The target is a CsbD-like domain-containing protein from Alphaproteobacteria: MSKEPGWDAKAIGEIAARQYGNFNKMFEQHGWPERGQDMMRKVQTRVKEQYGSIAAFVEKHKAGQ

The starting binder is an antibody Fv, with heavy and light variable domains: VH: QVQLVQSGAEVKKPGASVKVSCKAFGYTFSDSLIHWVRQAPGQGLEWVGWILPSYGTTNYAQKFQGRVTMTRDTSISTAYMELSRLRSDDTAVYYCARLAYLIEAFDIWGQGTMVTVSS VL: DIQMTQSPSSVSASVGDRVTIACRASESVHWSVNWYQQRPGKAPQLLIYAALDLHSGVPSRFSGSGSGTDFTLTINSLQPEDFATYYCQQYNDYPVTFGGGTKLEIK

The predicted pose of the binder on its target:
Amino acid sequence: MSKEPGWDAKAIGEIAARQYGNFNKMFEQHGWPERGQDMMRKVQTRVKEQYGSIAAFVEKHKAGQ
Amino acid sequence: QVQLVQSGAEVKKPGASVKVSCKAFGYTFSDSLIHWVRQAPGQGLEWVGWILPSYGTTNYAQKFQGRVTMTRDTSISTAYMELSRLRSDDTAVYYCARLAYLIEAFDIWGQGTMVTVSS
Amino acid sequence: DIQMTQSPSSVSASVGDRVTIACRASESVHWSVNWYQQRPGKAPQLLIYAALDLHSGVPSRFSGSGSGTDFTLTINSLQPEDFATYYCQQYNDYPVTFGGGTKLEIK
């Protein structure tokens, strides 16, 4: 899949805003402890751990609409 | 250069509505949230809400729920905030601001739009 | 709603002074605090994000510290251009809330 630079940050940010409100709420709902600092890097780490990849996370959130 | 340019000052009577525009330049409009924040004369900053331009999704402060509508036109990279049933305590400068997802902060602000509500 | 209480409400200081501005949240906001500078007649400008991190282009004399409920903005060597009002802002939970502001006047 050809991806524009920053596609992962945009996709994650849009999902966080639309479905959770912000990163802190997204982390709260997932039981992830991090809050308020360097959240884009931390969300990528947690998403890879739980969903296997950023692409899988994005796809699952499209399907869960 | 990245900037947000807002529409000009408005003078309104109580009970009227106002619609403020915020046009984005120098970045991809759909890549960030647009927040609206107001400041009454001589006072601090108060959050009104945000719009996600790509989906049109909004989130309003409860204080404004039912009186505020945020929209956008992605074809002209412009966000709008409309506030209805205006009253004198809605007199303020209204700012739009871009929230950068990477830092979760308002890194670019419009110049502000003065809305004056008087009899 | 999370209240952000700033102190002092105003401060008068000389060029070269070290100035400290405090912000207290009514409940823990972790590191979810930003600081803005607003010069008279201008829009706010971002100084510090995530409590600690200096925004691009902001002079190194500005620094942020704190976490949880207690936060501080420090200006280590006050310059004439630092005359402005400073606001803290939390983004831990909605609604987004700001401190009441601290007006910095240069003697």
């Amino acid at each position: 899949m050809s991806k524009e630079p920053g596609w992962d940050a945009k996709a994650i940010g849009e999902i966080a805003a639309r479905q959770y409100g912000n990163f802190n709420k997204m982390f709260e709902q997932h039981g992830w402890p991090e809050r308020g600092q360097d959240m884009m890097r931390k969300v990528q780490t947690r998403v890879k751990e739980q969903y296997g990849s950023i692409a899988a996370f994005v796809e699952k959130h499209k399907a869960g609409q | 250069q990245v900037q947000l340019v807002q529409s000009g000052a408005e003078v309104k009577k109580p009970g009227a509505s106002v619609k403020v525009s915020c046009k984005a330049f120098g970045y991809t409009f759909s890549d960030s949230l647009i927040h609206w924040v107001r400041q009454a004369p001589g006072q601090g900053l108060e959050w009104v809400g945000w719009i996600l331009p790509s989906y049109g999704t909004t989130n309003y402060a409860q204080k404004f729920q039912g009186r505020v509508t945020m929209t956008r036109d992605t074809s002209i990279s412009t966000a709008y905030m409309e506030l209805s049933r205006l009253r004198s305590d809605d007199t303020a400068v209204y700012y739009c601001a871009r929230l950068a997802y990477l830092i979760e902060a308002f890194d670019i602000w419009g110049q502000g739009t003065m809305v004056t509500v008087s009899s | 709603d999370i209240q952000m209480t700033q102190s002092p409400s105003s401060v008068s200081a000389s060029v070269g002074d070290r100035v400290t501005i405090a912000c207290r949240a009514s409940e823990s906001v972790h590191w979810s605090v930003n600081w803005y500078q607003q010069r008279p007649g201008k829009a706010p400008q971002l100084l510090i994000y995530a409590a600690l991190d200096l925004h691009s282009g902001v002079p190194s004399r500005f620094s942020g510290s704190g976490s949880g409920t207690d936060f501080t903005l420090t200006i280590n060597s006050l310059q004439p251009e630092d005359f402005a009002t400073y606001y803290c802002q939390q983004y831990n939970d909605y609604p987004v809330t700001f401190g009441g502001g601290t007006k910095l006047e240069i003697k």

The site spans helices and loops. The heavy chain meets target Lys10, Gly13, Glu14, Ala17, Arg18, Phe23 and Met40, all in helices. The light chain covers target Gly21, Asn22, Asn24, Lys25 and the loop from Arg35 to Gln37. Numbering runs sequentially along each chain.

All structures here are computer-generated, and effects on binding are predicted from them rather than measured.

## Candidate 1: all three heavy loops

What happens with heavy D31W, S54G, Y55R and E104L together?

Result: A large predicted loss. The binder cannot be placed reliably, so its new contacts are unknown. Originally, heavy Asp31 forms a salt bridge with target Lys10 and heavy Ser54 hydrogen-bonds to target Glu14, which neither new side chain could reproduce. Heavy Tyr55 and Glu104 originally rest against target Arg18 and Phe23, respectively.

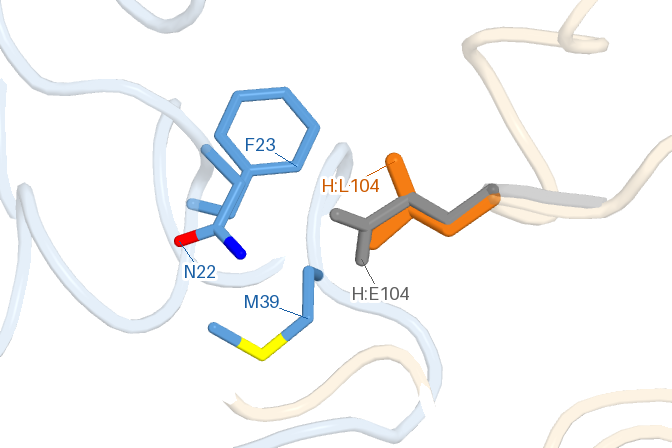
Heavy E104L is overlaid on the earlier pose near target Asn22, Phe23 and Met39, with the old side chain gray, the new one orange and target residues blue. The close-ups each come from a single predicted structure, whose polar contacts are dashed; the text goes by what most predictions agree on, which may be fewer bonds.

## Candidate 2: charges on both chains

How does the start respond to heavy Y55R and E104M with light W31D and D93P?

Result: The prediction is a loss. The binder adopts a different pose: heavy Arg55 meets target Glu28, heavy Met104 meets target Gln37 and Met40, and light Asp31 pairs with target Lys48. These contacts apparently fail to compensate for the original arrangement, including the salt bridge from light Asp93 to target Lys25.

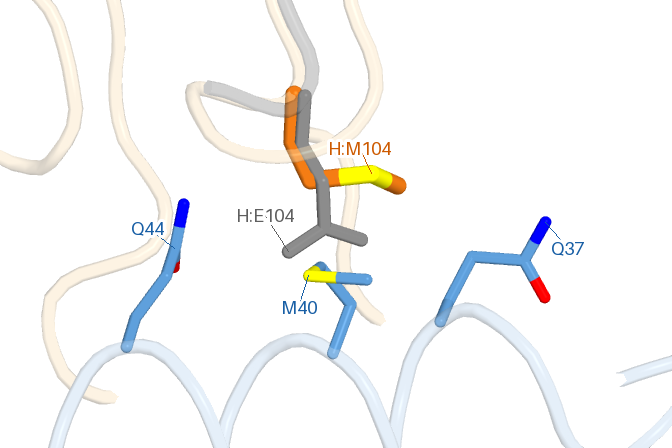
Heavy E104M appears near target Gln37, Met40 and Gln44, with the old binder overlaid on the new pose.

## Candidate 3: acids and aromatics

What about heavy T57D, A100N and Y101F with light W31E?

Result: A predicted gain makes this the running best. Heavy Thr57 only grazes target Arg18, whereas aspartate packs against it and forms a salt bridge, a plausible contributor. Heavy Phe101 stays on target Gly13, and heavy Asn100 has no stable contact. Light Glu31 keeps tryptophan's contact with target Gly36 but not Gln37.

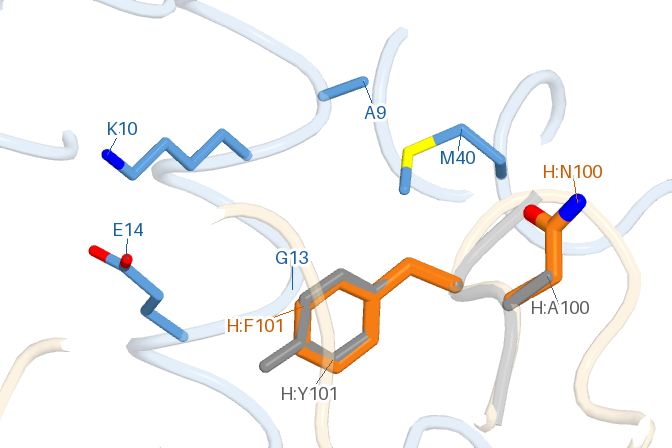
Heavy Y101F and A100N are shown with target Lys10, Gly13 and Glu14.

## Candidate 4: polarity and backbone shape

Where do heavy D31L, S54P and F101N with light S32G lead?

Result: To a large predicted loss. No trustworthy pose emerges. The mutations remove the polar partners of target Lys10, Glu14 and Asn24, plus the ring covering target Gly13. Proline and glycine may also alter the binder's loop shapes.

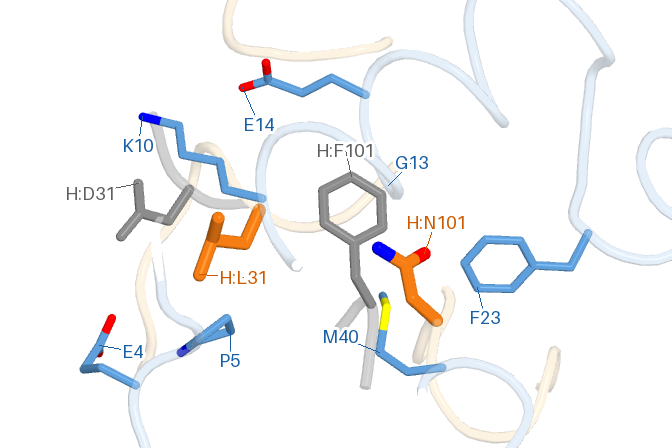
Heavy F101N and D31L appear with target Lys10, Gly13 and Glu14.

## Candidate 5: two rings

What do heavy Y55E and F101M do?

Result: The pair brings a large predicted loss, with the binder's placement uncertain. Heavy Tyr55 ordinarily lies against target Glu14 and Arg18, and heavy Phe101 against target Gly13. Glycine leaves the helix backbone exposed, a surface that may suit a flat ring better than flexible methionine.

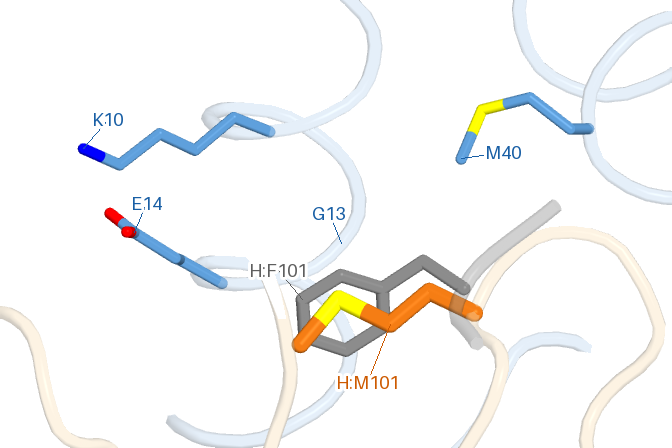
Heavy F101M is drawn with target Lys10, Gly13 and Glu14.

## Candidate 6: an amide and a hydroxyl

What if the same positions take heavy Y55Q and F101Y?

Result: This is a predicted gain, and both mutations carry forward. Heavy Gln55 retains target Arg18 but gives up Glu14, while heavy Tyr101 covers both target Gly13 and Glu14. Heavy Glu104 and light Glu31 add hydrogen bonds to the backbone of target Phe23 and Gly36, respectively, and heavy Leu102 reaches target Pro5. The benefit may be spread across the interface.

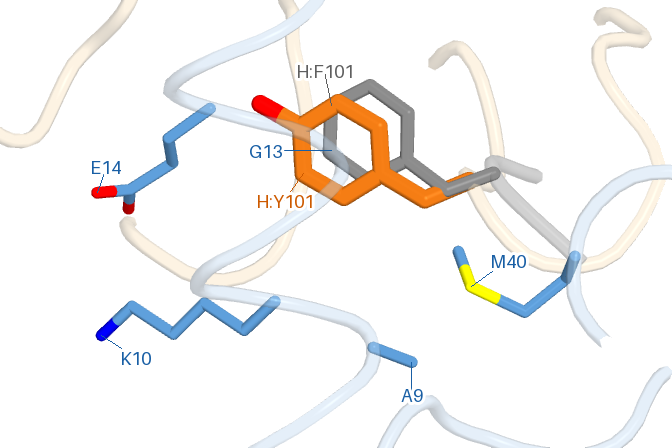
Heavy F101Y is shown beside target Lys10, Gly13 and Glu14.

## Candidate 7: heavy CDR1 and CDR2

How do heavy S30T and Q55Y compare?

Result: Predicted binding is essentially unchanged, so the running best stands. Heavy Thr30 preserves serine's hydrogen bond to target Lys10, and heavy Tyr55 contacts target Arg18 as glutamine does. The recently added backbone hydrogen bonds disappear, suggesting that they are dispensable.

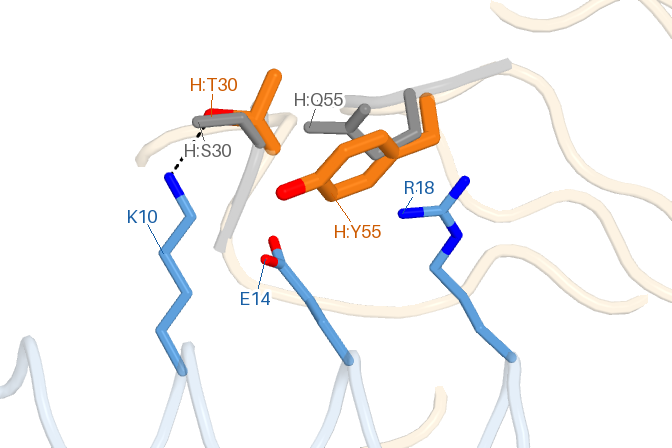
Heavy S30T and Q55Y appear with target Lys10, Glu14 and Arg18.

## Candidate 8: serines and an arginine

What follows from heavy S30G, S54T and R98L with light S32I?

Result: The predicted loss is large. The serines' hydrogen bonds to target Lys10, Glu14 and Asn24 vanish, as does the salt bridge from heavy Arg98 to target Glu4. Light Ile32 still touches target Asn24, but a hydrocarbon side chain cannot hydrogen-bond to that amide.

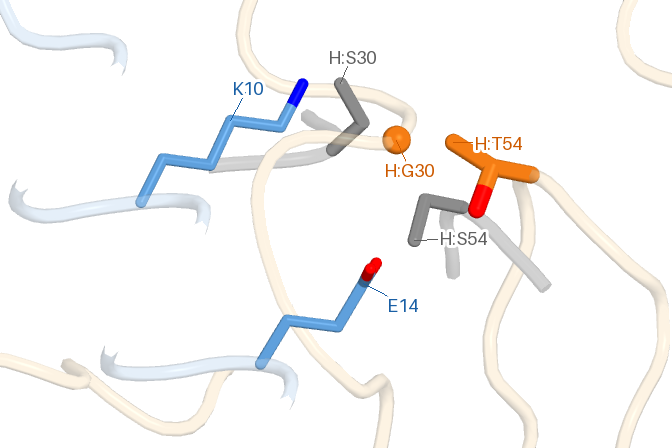
Heavy S30G and S54T are drawn with target Lys10 and Glu14.

## Candidate 9: leucine to aspartate

What if heavy S30T and Q55Y come with heavy L102D and light L52D?

Result: A predicted loss. The first two are neutral together in candidate 7, which points to the aspartates. Heavy Leu102 lies along target Lys3, Glu4 and Pro5, whereas aspartate only brushes target Ala9 and Met40. Light Asp52 trades packing for a hydrogen bond with target Gln37, apparently without making up the difference.

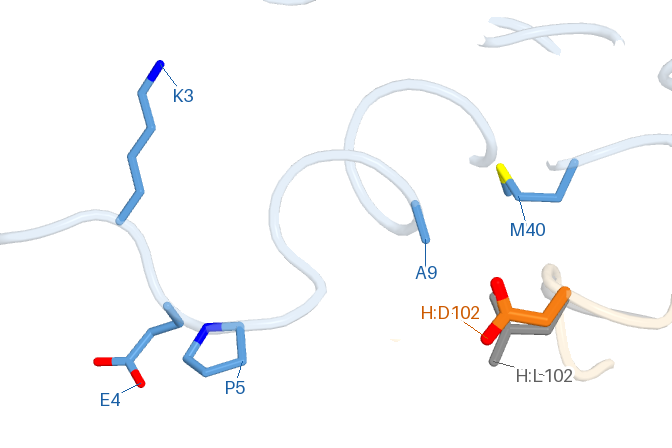
Heavy L102D is shown with target Lys3, Glu4, Pro5, Ala9 and Met40.

## Candidate 10: three tryptophans

How do heavy D57W and N100W fare with light H55S and D93W?

Result: They produce a large predicted loss and no dependable pose. The acidic partners of target Arg18 and Lys25 are gone. So is heavy Asn100, which in the running best hydrogen-bonds to the backbone of target Lys3. The bulky rings may also be hard to accommodate.

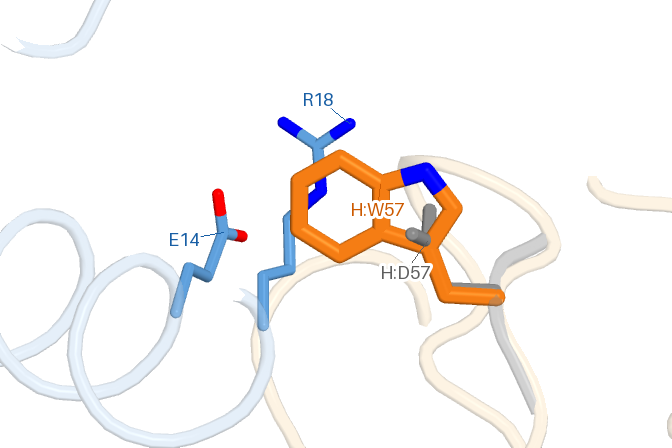
Heavy D57W is overlaid on the earlier pose beside target Glu14 and Arg18.

## Candidate 11: hydrophobic side chains

What is the effect of heavy D31Y and Y101M with light L52W and D53L?

Result: A large loss is predicted. Heavy Tyr31 touches target Pro5 and Lys10 but forfeits the salt bridge. Heavy Met101 keeps target Gly13 and loses Glu14. Light Trp52 stays against target Gln37, while light Leu53 loses aspartate's hydrogen bond to it. Packing seems a poor substitute for these polar pairings.

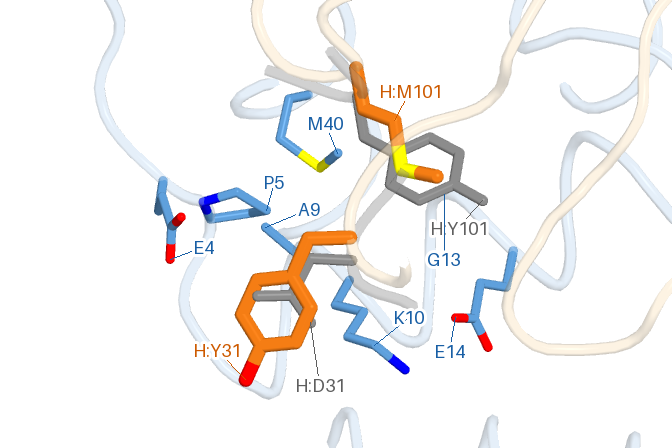
Heavy Y101M and D31Y appear with target Pro5, Lys10, Gly13 and Glu14.

## Candidate 12: threonine and leucine

What happens with heavy D57T and light V33L?

Result: The outcome is a large predicted loss. Heavy Thr57 loses both the packing and the salt bridge with target Arg18, and heavy Ser30, Trp50 and Gln55 lose contacts too. Light position 33 makes no stable contact either way, so the missing aspartate is the likelier cause, though an indirect effect of leucine remains possible.

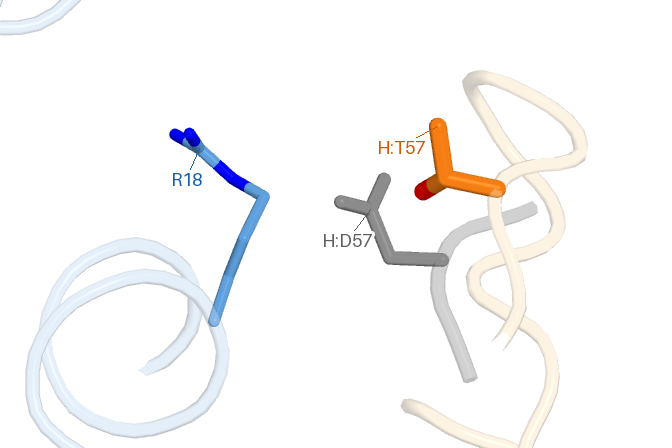
Heavy D57T is shown beside target Arg18.

## Candidate 13: four loops

What if heavy S30T and Q55Y are joined by heavy F106L and light E31Q?

Result: All four carry forward on a predicted gain. Heavy Thr30 only skims target Lys10 and Glu14, while heavy Tyr55 covers target Glu14 and Arg18. Light Gln31 stays on target Gly36 without glutamate's hydrogen bond, and heavy position 106 has no stable contact before or after. Comparison with candidate 7 points to heavy F106L, light E31Q or both, but the contacts do not explain why.

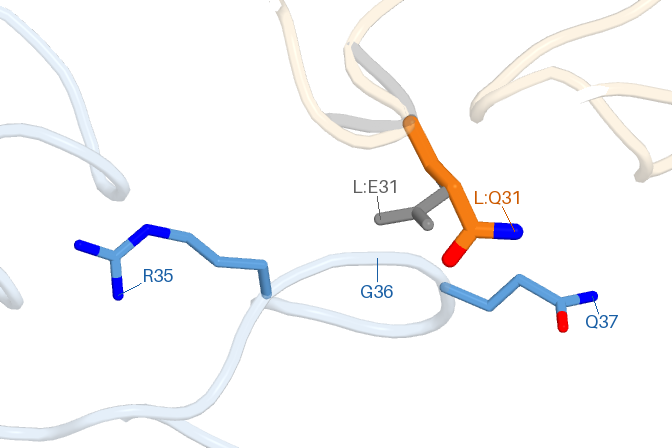
Light E31Q is drawn with target Arg35, Gly36 and Gln37.

## Candidate 14: isoleucines and acids

Where do heavy D31I, L33I, Y55E and E104D take the design?

Result: It suffers a large predicted loss. Heavy Ile31 contacts target Glu4 and Pro5 instead of pairing with Lys10. Heavy Ile33 and Asp104 scarcely reach target Ala17 and Phe23, where their predecessors pack. Heavy Glu55 gains a salt bridge to target Arg18 but sits near target Glu14, where repulsion may offset it.

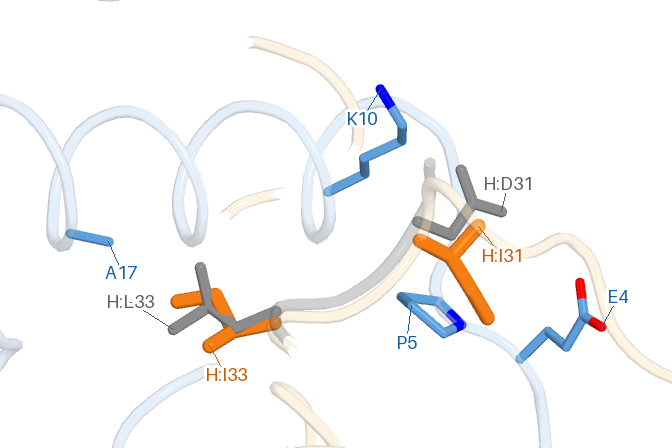
Heavy D31I and L33I appear with target Glu4, Pro5, Lys10 and Ala17.

## Candidate 15: four small polar residues

What about heavy T30Y and D31W with light S32V and D93N?

Result: This combination gives a large predicted loss, and the pose is unresolved. It removes the charges that pair with target Lys10 and Lys25, along with the hydroxyl that bonds to target Asn24. Asparagine resembles aspartate in shape but cannot form a salt bridge.

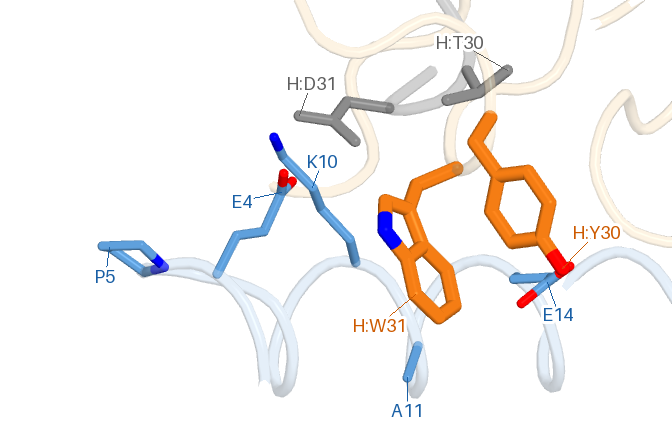
Heavy D31W and T30Y are shown with target Pro5, Lys10 and Glu14.

## Candidate 16: charge in heavy CDR2

How does the running best respond to heavy Y55R and D57T?

Result: With a large predicted loss. Heavy Arg55 still contacts target Arg18, but brings a like charge close just as heavy Thr57 gives up the salt bridge. Attraction probably turns into repulsion. Heavy Arg98 and Asn100 also lose their bonds to target Glu4 and Lys3.

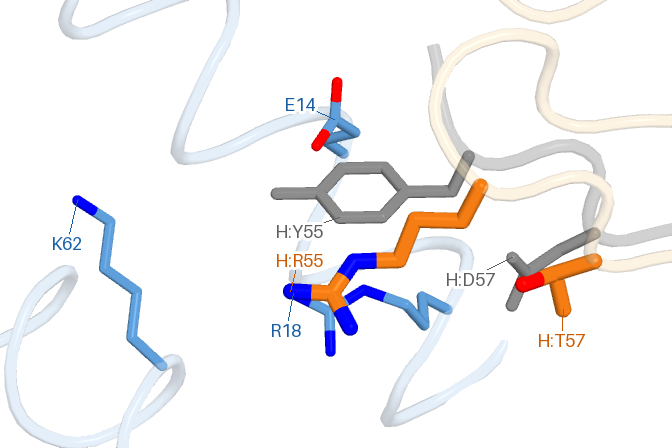
Heavy Y55R and D57T appear with target Glu14, Arg18 and Lys62.

## The overall picture

Candidate 13 is the overall best: VH: QVQLVQSGAEVKKPGASVKVSCKAFGYTFTDSLIHWVRQAPGQGLEWVGWILPSYGDTNYAQKFQGRVTMTRDTSISTAYMELSRLRSDDTAVYYCARLNYLIEALDIWGQGTMVTVSS VL: DIQMTQSPSSVSASVGDRVTIACRASESVHQSVNWYQQRPGKAPQLLIYAALDLHSGVPSRFSGSGSGTDFTLTINSLQPEDFATYYCQQYNDYPVTFGGGTKLEIK

It differs from the start by heavy S30T, T57D, A100N and F106L and light W31Q. Together these give a large predicted gain and a confidently modelled interface.

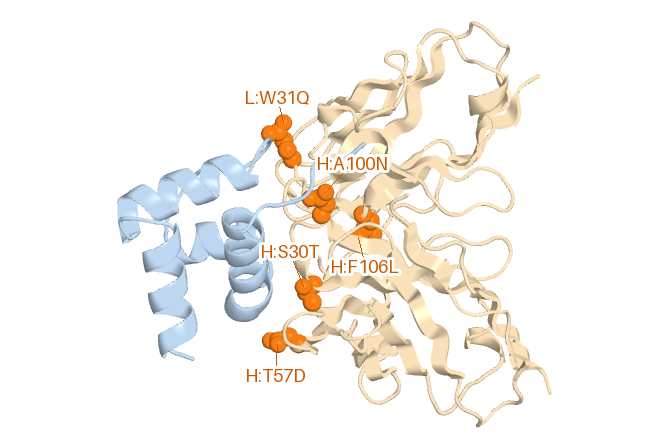
The final complex shows the target in pale blue and the binder in pale orange, with side chains that differ from the start as orange spheres.

The predictions favor complementary charges: heavy Asp31, heavy Asp57 and light Asp93 opposite target Lys10, Arg18 and Lys25, respectively, and heavy Arg98 opposite target Glu4. Heavy Asp57 has the clearest support, although no mutation is tested alone. Small hydrogen-bonding side chains are favored too, with heavy Ser54 at target Glu14 and light Ser32 at target Asn24.

For packing, the preferred designs keep an aromatic ring at heavy 101 over target Gly13, leucine at heavy 102 along target Lys3 to Pro5, and heavy Leu33 and Trp50 on target Ala17. They retain the reach of heavy Glu104 toward target Phe23, and place neutral tyrosine or glutamine at heavy 55.

The predictions argue against trading salt bridges or hydrogen bonds for hydrophobic bulk, removing the ring at heavy 101, or putting either charge at heavy 55, which faces both target Glu14 and Arg18.